The binder covers a mixed surface of helix, strand and loop, where hydrophobic side chains lie beside charged ones. That surface belongs to a Roadblock/LAMTOR2 domain-containing protein from Burkholderiaceae, and the binder is an antibody Fv.

Target sequence: MTFANTSMNGSREPVPESLQTLVEYLELSLDRAASVVMTRHTNDVCTVYLGDPAGLIEEMKKLGTIAIPLANEMLELTRSGVNEMEIGGQAYRFVRTFTQVEDAAAVVFSAA

Starting binder: VH: QVQLVQSGAEVKKPGSSVKVSCKASGGLKFEDYIHWVRQAPGQGLEWMGGIRPFLMLTDYNQRFKGRVTITADESTSTAYMELSSLRSEDTAVYYCARSGGGSDDDDDAMYWGQGTLVTVSS VL: DIVMTQTPLSLSVTPGQPASISCRSSQSLGPYSPYSRLHWYLQKPGQSPQLLIYFASNRASGVPDRFSGSGSGTDFTLKISRVEAEDVGVYYCMQSRRSIYTFGQGTKLEIK

The structures and binding effects here all come from prediction, so they are plausible estimates and not measurements. Numbering runs sequentially along each chain, without an antibody scheme. Each design is made from the best one so far, called the template, and compared with it.

Is it true, as a colleague thinks, that E to Y at heavy-chain position 31, with R to T at heavy-chain position 52, weakens predicted binding?

Result: Yes, the colleague's expectation holds. In the template, heavy-chain E31 forms a salt bridge with target R96 and rests on target F98, while heavy-chain R52 hydrogen-bonds to target N72 and lies against target L75. Tyrosine lacks the charge and threonine the reach, which may explain the loss, but the variant cannot be placed reliably. The template stays.

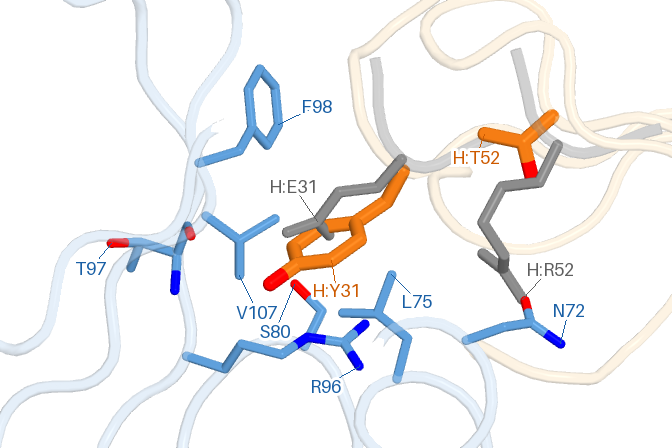
Heavy-chain E to Y at position 31 and R to T at position 52, laid onto the template's pose, with old side chains gray, new ones orange, and target residues including N72, L75, R96 and F98 blue. Only one of the repeated predictions is pictured each time, with dashes for its possible hydrogen bonds; the text follows the consensus of the predictions, so the two can differ.

Is there any binding penalty from E to R at heavy-chain position 31 and L to M at heavy-chain position 57?

Result: Yes, a penalty is predicted, and neither substitution is kept. Arginine puts a positive charge where the glutamate pairs with target R96, so repulsion is plausible. Methionine also replaces a branched leucine that fits against target I68 and N72. With no dependable pose, the blame cannot be divided.

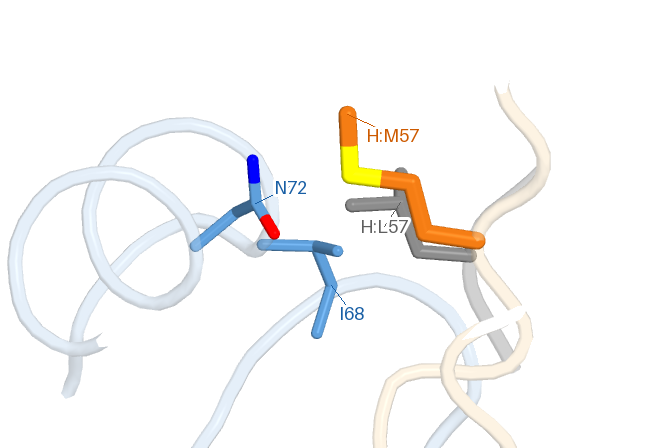
Heavy-chain L to M at position 57, beside target I68 and N72.

After R to D at heavy-chain position 52 and L to Y at heavy-chain position 57, does the binder hold the target more or less avidly?

Result: Less avidly, by prediction, so the template stands. Both original residues meet the target helix around N72. A short aspartate may miss that partner and bring negative charge near target E76, while tyrosine may crowd the leucine's space. The new contacts are too uncertain to check either idea.

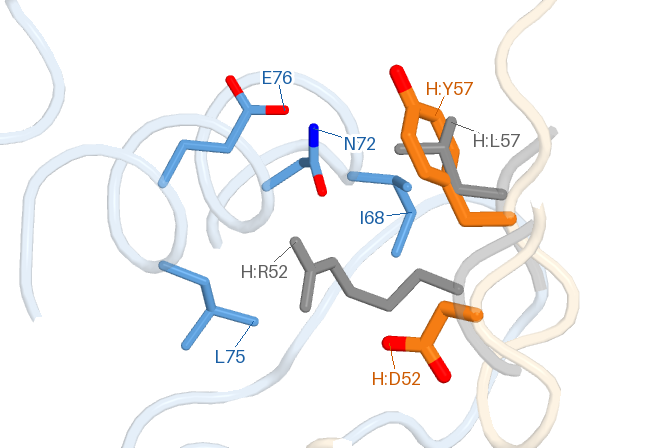
Heavy-chain R to D at position 52 and L to Y at position 57, overlaid on the template's pose near target I68, N72, L75 and E76.

What happens to binding when the heavy chain carries F to E at position 30 and F to D at position 54?

Result: Predicted binding deteriorates, and the pair is dropped. Both phenylalanines lean on target A105, and heavy-chain F54 also contacts target V107. Carboxylates are costly to strip of water and probably suit this nonpolar patch poorly, although no trustworthy arrangement emerges for the variant.

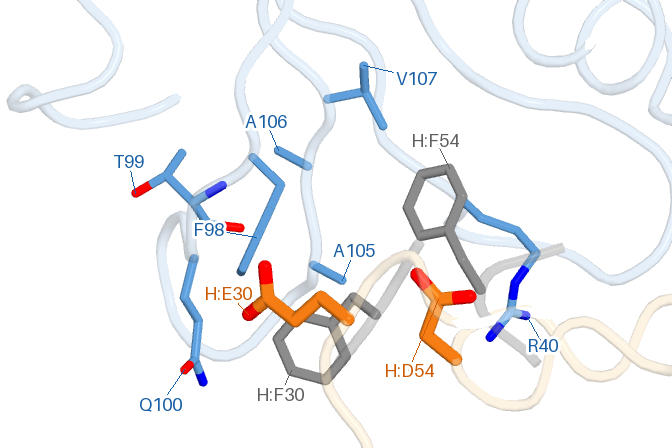
Heavy-chain F to E at position 30 and F to D at position 54, overlaid on the template's pose near target R40, F98, A105 and V107.

Does the binder gain or lose affinity with F to H at heavy-chain position 54 and Y to F at light-chain position 35?

Result: It gains a great deal of predicted affinity and becomes the template. Heavy-chain F54 has a backbone hydrogen bond to target R40 and sits against target A105 and V107, whereas the smaller, more polar histidine only grazes R40 and A105. Light-chain F35 lies against target R79 just as the tyrosine does.

These local changes do not explain the gain, but the whole pose shifts. Heavy-chain F30 reaches target T99 and Q100, heavy-chain L55 leaves target I68 and A71 for F98, and heavy-chain R52 loses its bond to target N72. Better seating on the strands may be the benefit, though neither substitution can be credited alone.

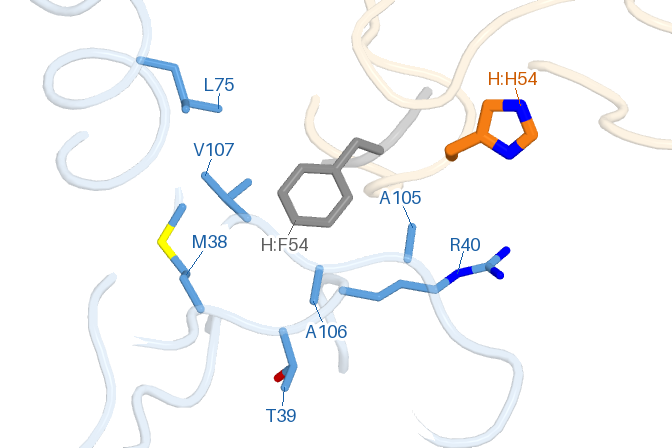
Heavy-chain F to H at position 54, with target R40, A105 and V107.

If we introduce E to W at heavy-chain position 31 and D to N at heavy-chain position 107, does binding go down?

Result: Yes, computed binding drops sharply, and the template is retained. In it, heavy-chain E31 touches target F98, while heavy-chain D107 bonds to the backbone of target S80 and forms a salt bridge with target R96. Neutral asparagine cannot keep that bridge, and tryptophan may be too bulky. Either could matter, as the variant's position is unresolved.

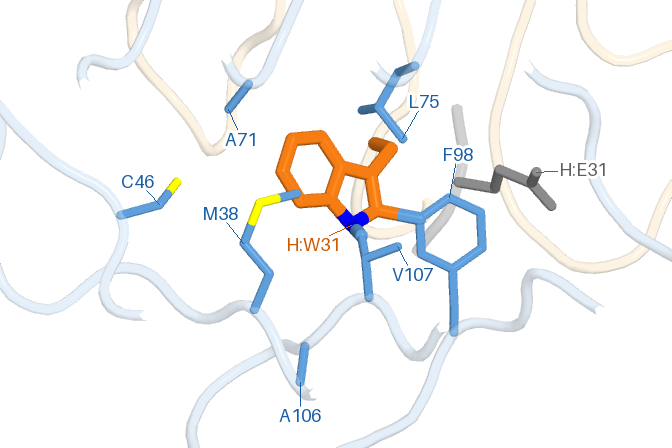
Heavy-chain E to W at position 31, with target L75, F98 and V107.

A colleague expects poorer binding from R to W at heavy-chain position 52 with P to L at light-chain position 34. Does the prediction agree?

Result: Yes, predicted binding is much poorer, and both are discarded. Heavy-chain R52 rests on target L75, and light-chain P34 only brushes target E84. A rigid indole might not fit where arginine bends, or losing proline might loosen the light-chain loop. No reliable pose settles the matter.

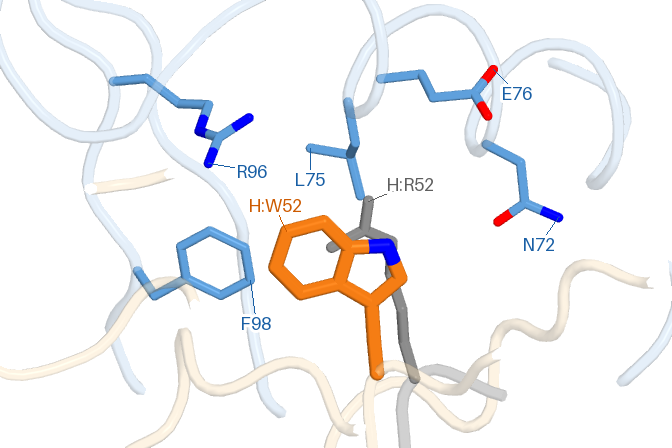
Heavy-chain R to W at position 52, among target N72, L75, E76 and R96.

Does a binding penalty come with T to R at heavy-chain position 58 and R to V at light-chain position 37?

Result: Yes, a large one is predicted, leaving the template unchanged. Heavy-chain T58 makes a backbone hydrogen bond to target N72, and light-chain R37 bonds to the backbone of target E76 and L77. Carbonyls at the end of a helix welcome a positive hydrogen-bond donor, which valine's side chain cannot supply. That is a likely cost, but the substitutions are not separated and the new geometry is uncertain.

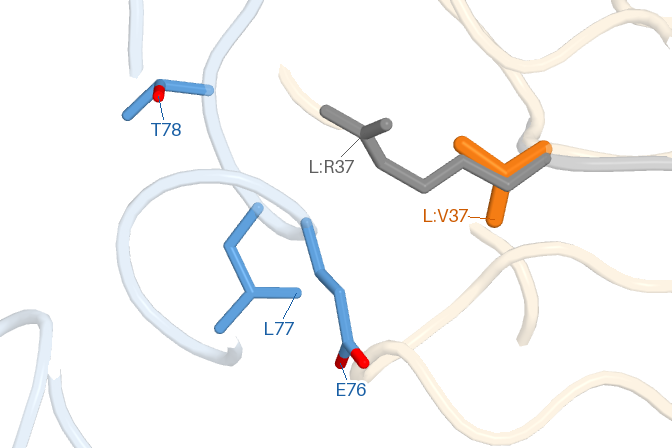
Light-chain R to V at position 37, overlaid on the template's pose beside target E76, L77 and T78.

After D to W at heavy-chain position 105 and P to N at light-chain position 31, is the target bound more or less avidly?

Result: Far less avidly, the model suggests, so neither carries forward. Heavy-chain D105 uses its backbone to bond to target R79, and light-chain P31 skims target E13. These modest contacts do not account for so large a loss, and the variant has no convincing placement. Altered loop shapes are one possibility.

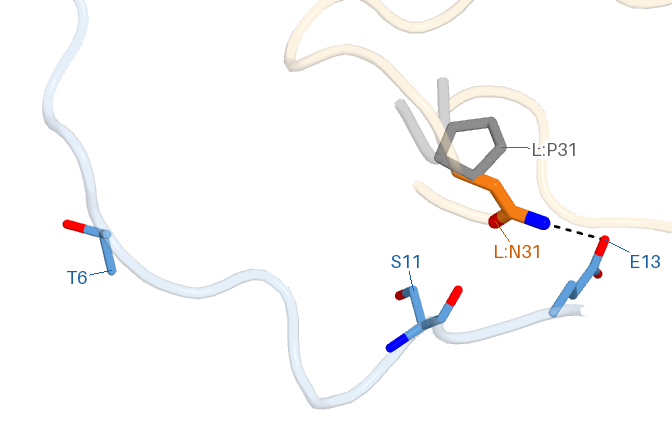
Light-chain P to N at position 31, near target T6, S11 and E13.

What happens to binding with D to G at heavy-chain position 105 and S to M at light-chain position 99?

Result: Modelled binding deteriorates, and the template remains. Glycine preserves the backbone bond to target R79, but light-chain M99 loses the serine's backbone bond to target E76 and finds no lasting partner. The pose moves, taking heavy-chain F30 from target T99 and Q100 to T39 and L75. The lost bond and the displacement may both contribute.

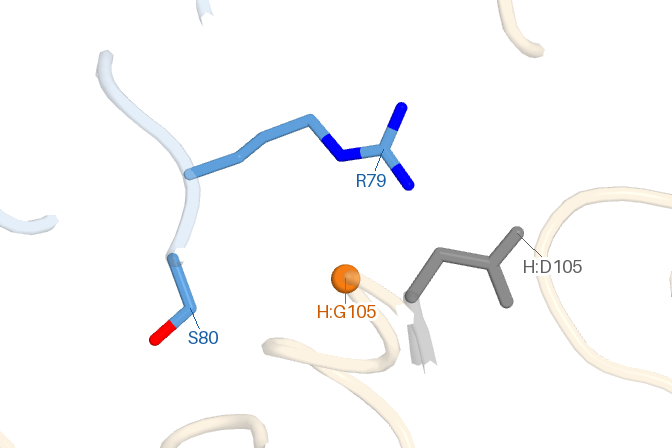
Heavy-chain D to G at position 105, with target R79 and S80.

Is affinity gained or lost with D to P at heavy-chain position 104 and G to N at light-chain position 30?

Result: Predicted affinity rises greatly, and this design is the new template. Heavy-chain D104 has no stable target contact, whereas P104 makes a backbone hydrogen bond to target R79. Proline restricts the backbone and may hold the loop ready for that bond. Elsewhere, heavy-chain F30 gains target A105 and heavy-chain L55 gains target R40, while light-chain Y101 loses its packing against target E76. Light-chain position 30 makes no steady contact before or after, but an indirect contribution remains possible.

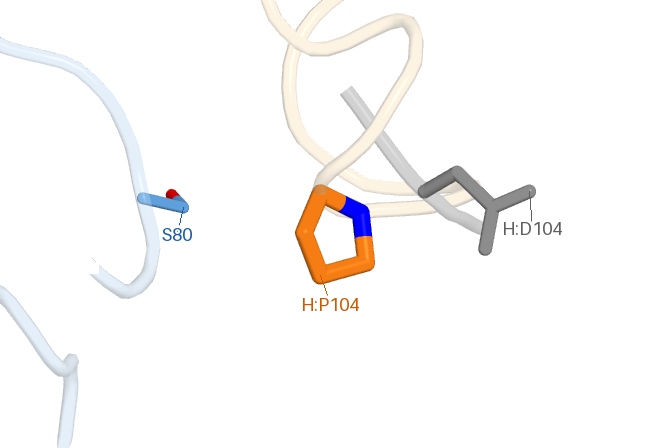
Heavy-chain D to P at position 104, beside target S80.

If we introduce D to Y at heavy-chain position 105 and R to I at light-chain position 37, does binding go down?

Result: Yes, it is predicted to drop, and the pair is set aside. Light-chain R37 bonds to the backbone of target E76, L77 and T78, while isoleucine merely grazes target R79. Light-chain Y32 also loses contact with target L77 and M85. Heavy-chain position 105 gives up only a faint touch on target R79, so the missing arginine seems the likelier cause.

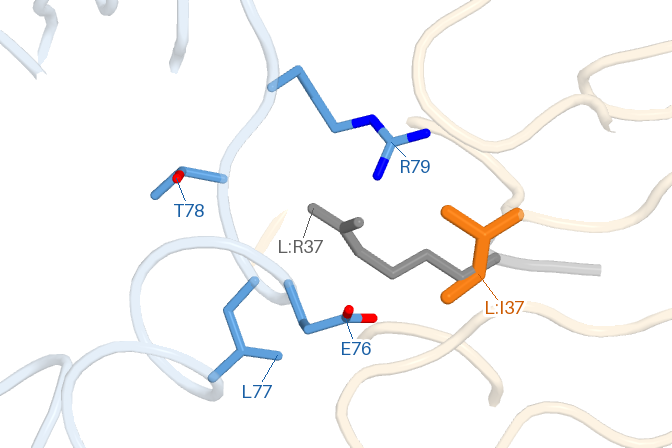
Light-chain R to I at position 37, with target E76, L77, T78 and R79.

Is it true, as a colleague thinks, that G to S at heavy-chain position 102 with S to T at light-chain position 33 weakens binding?

Result: No, predicted binding is comparable, and the template is not replaced. Neither residue at heavy-chain position 102 engages the target steadily. Light-chain S33 brushes target E84 and M85, and threonine, with its extra methyl group, settles against M85. Meanwhile, heavy-chain D59 is no longer close to the like-charged target E76, but heavy-chain R52 approaches target R96. These changes may be minor or may cancel.

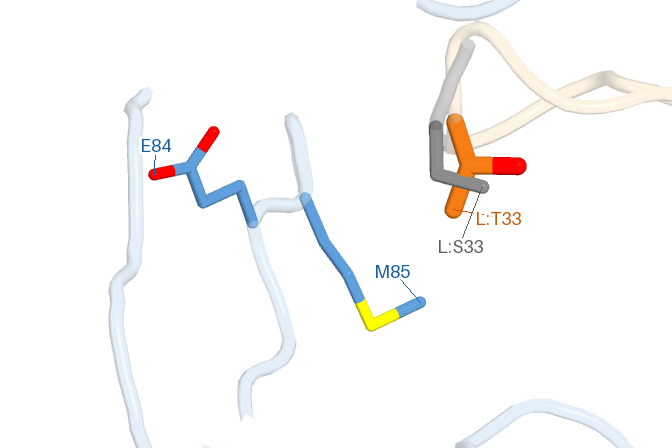
Light-chain S to T at position 33, next to target E84 and M85.

What happens to binding when the heavy chain carries H to F at position 54 and M to G at position 56?

Result: Predicted binding deteriorates greatly, so the template stays. Phenylalanine recovers its backbone bond to target R40 and its packing against target A105. However, heavy-chain positions 55 and 56 lose their backbone bonds to target H41, and heavy-chain L55 moves from target R40 toward the helix at A71 and N72. This partial return to the starting arrangement suggests that histidine supports a better seating, although glycine's flexibility could also be responsible.

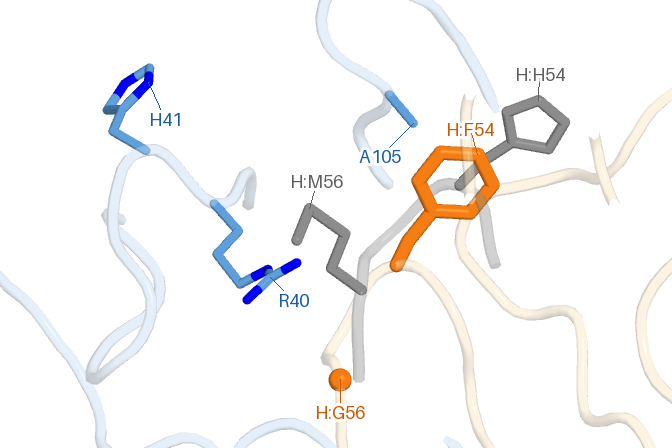
Heavy-chain H to F at position 54 and M to G at position 56, with target R40, H41 and A105.

The best design overall carries heavy-chain F to H at position 54 and D to P at position 104, with light-chain G to N at position 30 and Y to F at position 35. It is predicted to bind far better than the starting binder, with moderate confidence in its modelled interface.

Final binder: VH: QVQLVQSGAEVKKPGSSVKVSCKASGGLKFEDYIHWVRQAPGQGLEWMGGIRPHLMLTDYNQRFKGRVTITADESTSTAYMELSSLRSEDTAVYYCARSGGGSPDDDDAMYWGQGTLVTVSS VL: DIVMTQTPLSLSVTPGQPASISCRSSQSLNPYSPFSRLHWYLQKPGQSPQLLIYFASNRASGVPDRFSGSGSGTDFTLKISRVEAEDVGVYYCMQSRRSIYTFGQGTKLEIK

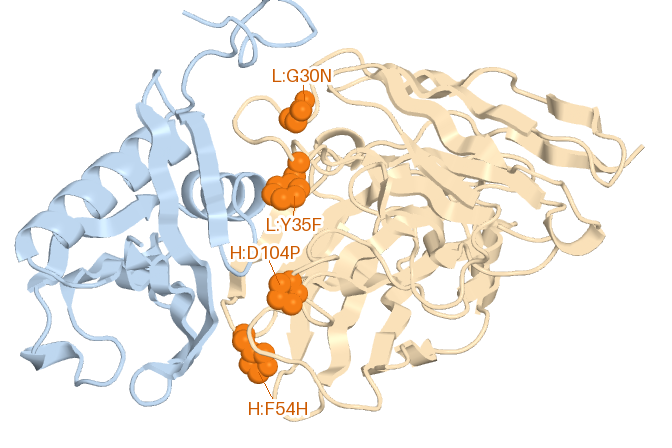
The whole final complex, with the target pale blue, the binder pale orange and side chains that differ from the start as orange spheres.

The predictions favor hydrophobic heavy-chain F30 and L55 on the target strands around F98 and A105, with heavy-chain L57 against target I68 and A71. In the light chain, aromatic Y32 lies among target P16, L19, L77 and M85, and F35 rests on target R79. The favored polar anchors are acidic heavy-chain D107 facing target R96 and S80, and a long, positive donor at light-chain position 37 for the backbone of target E76 to T78. Loop shape also appears to count, with heavy-chain H54 and P104 accompanying backbone bonds from their loops to target H41 and R79.

Since the substitutions come in pairs, lessons about single positions remain inferences. With that caution, the predictions favor keeping heavy-chain E31, R52, M56 and D105, and avoiding acidic residues at heavy-chain positions 30 and 54, loss of charge at heavy-chain position 107, and branched hydrophobic residues in place of light-chain R37.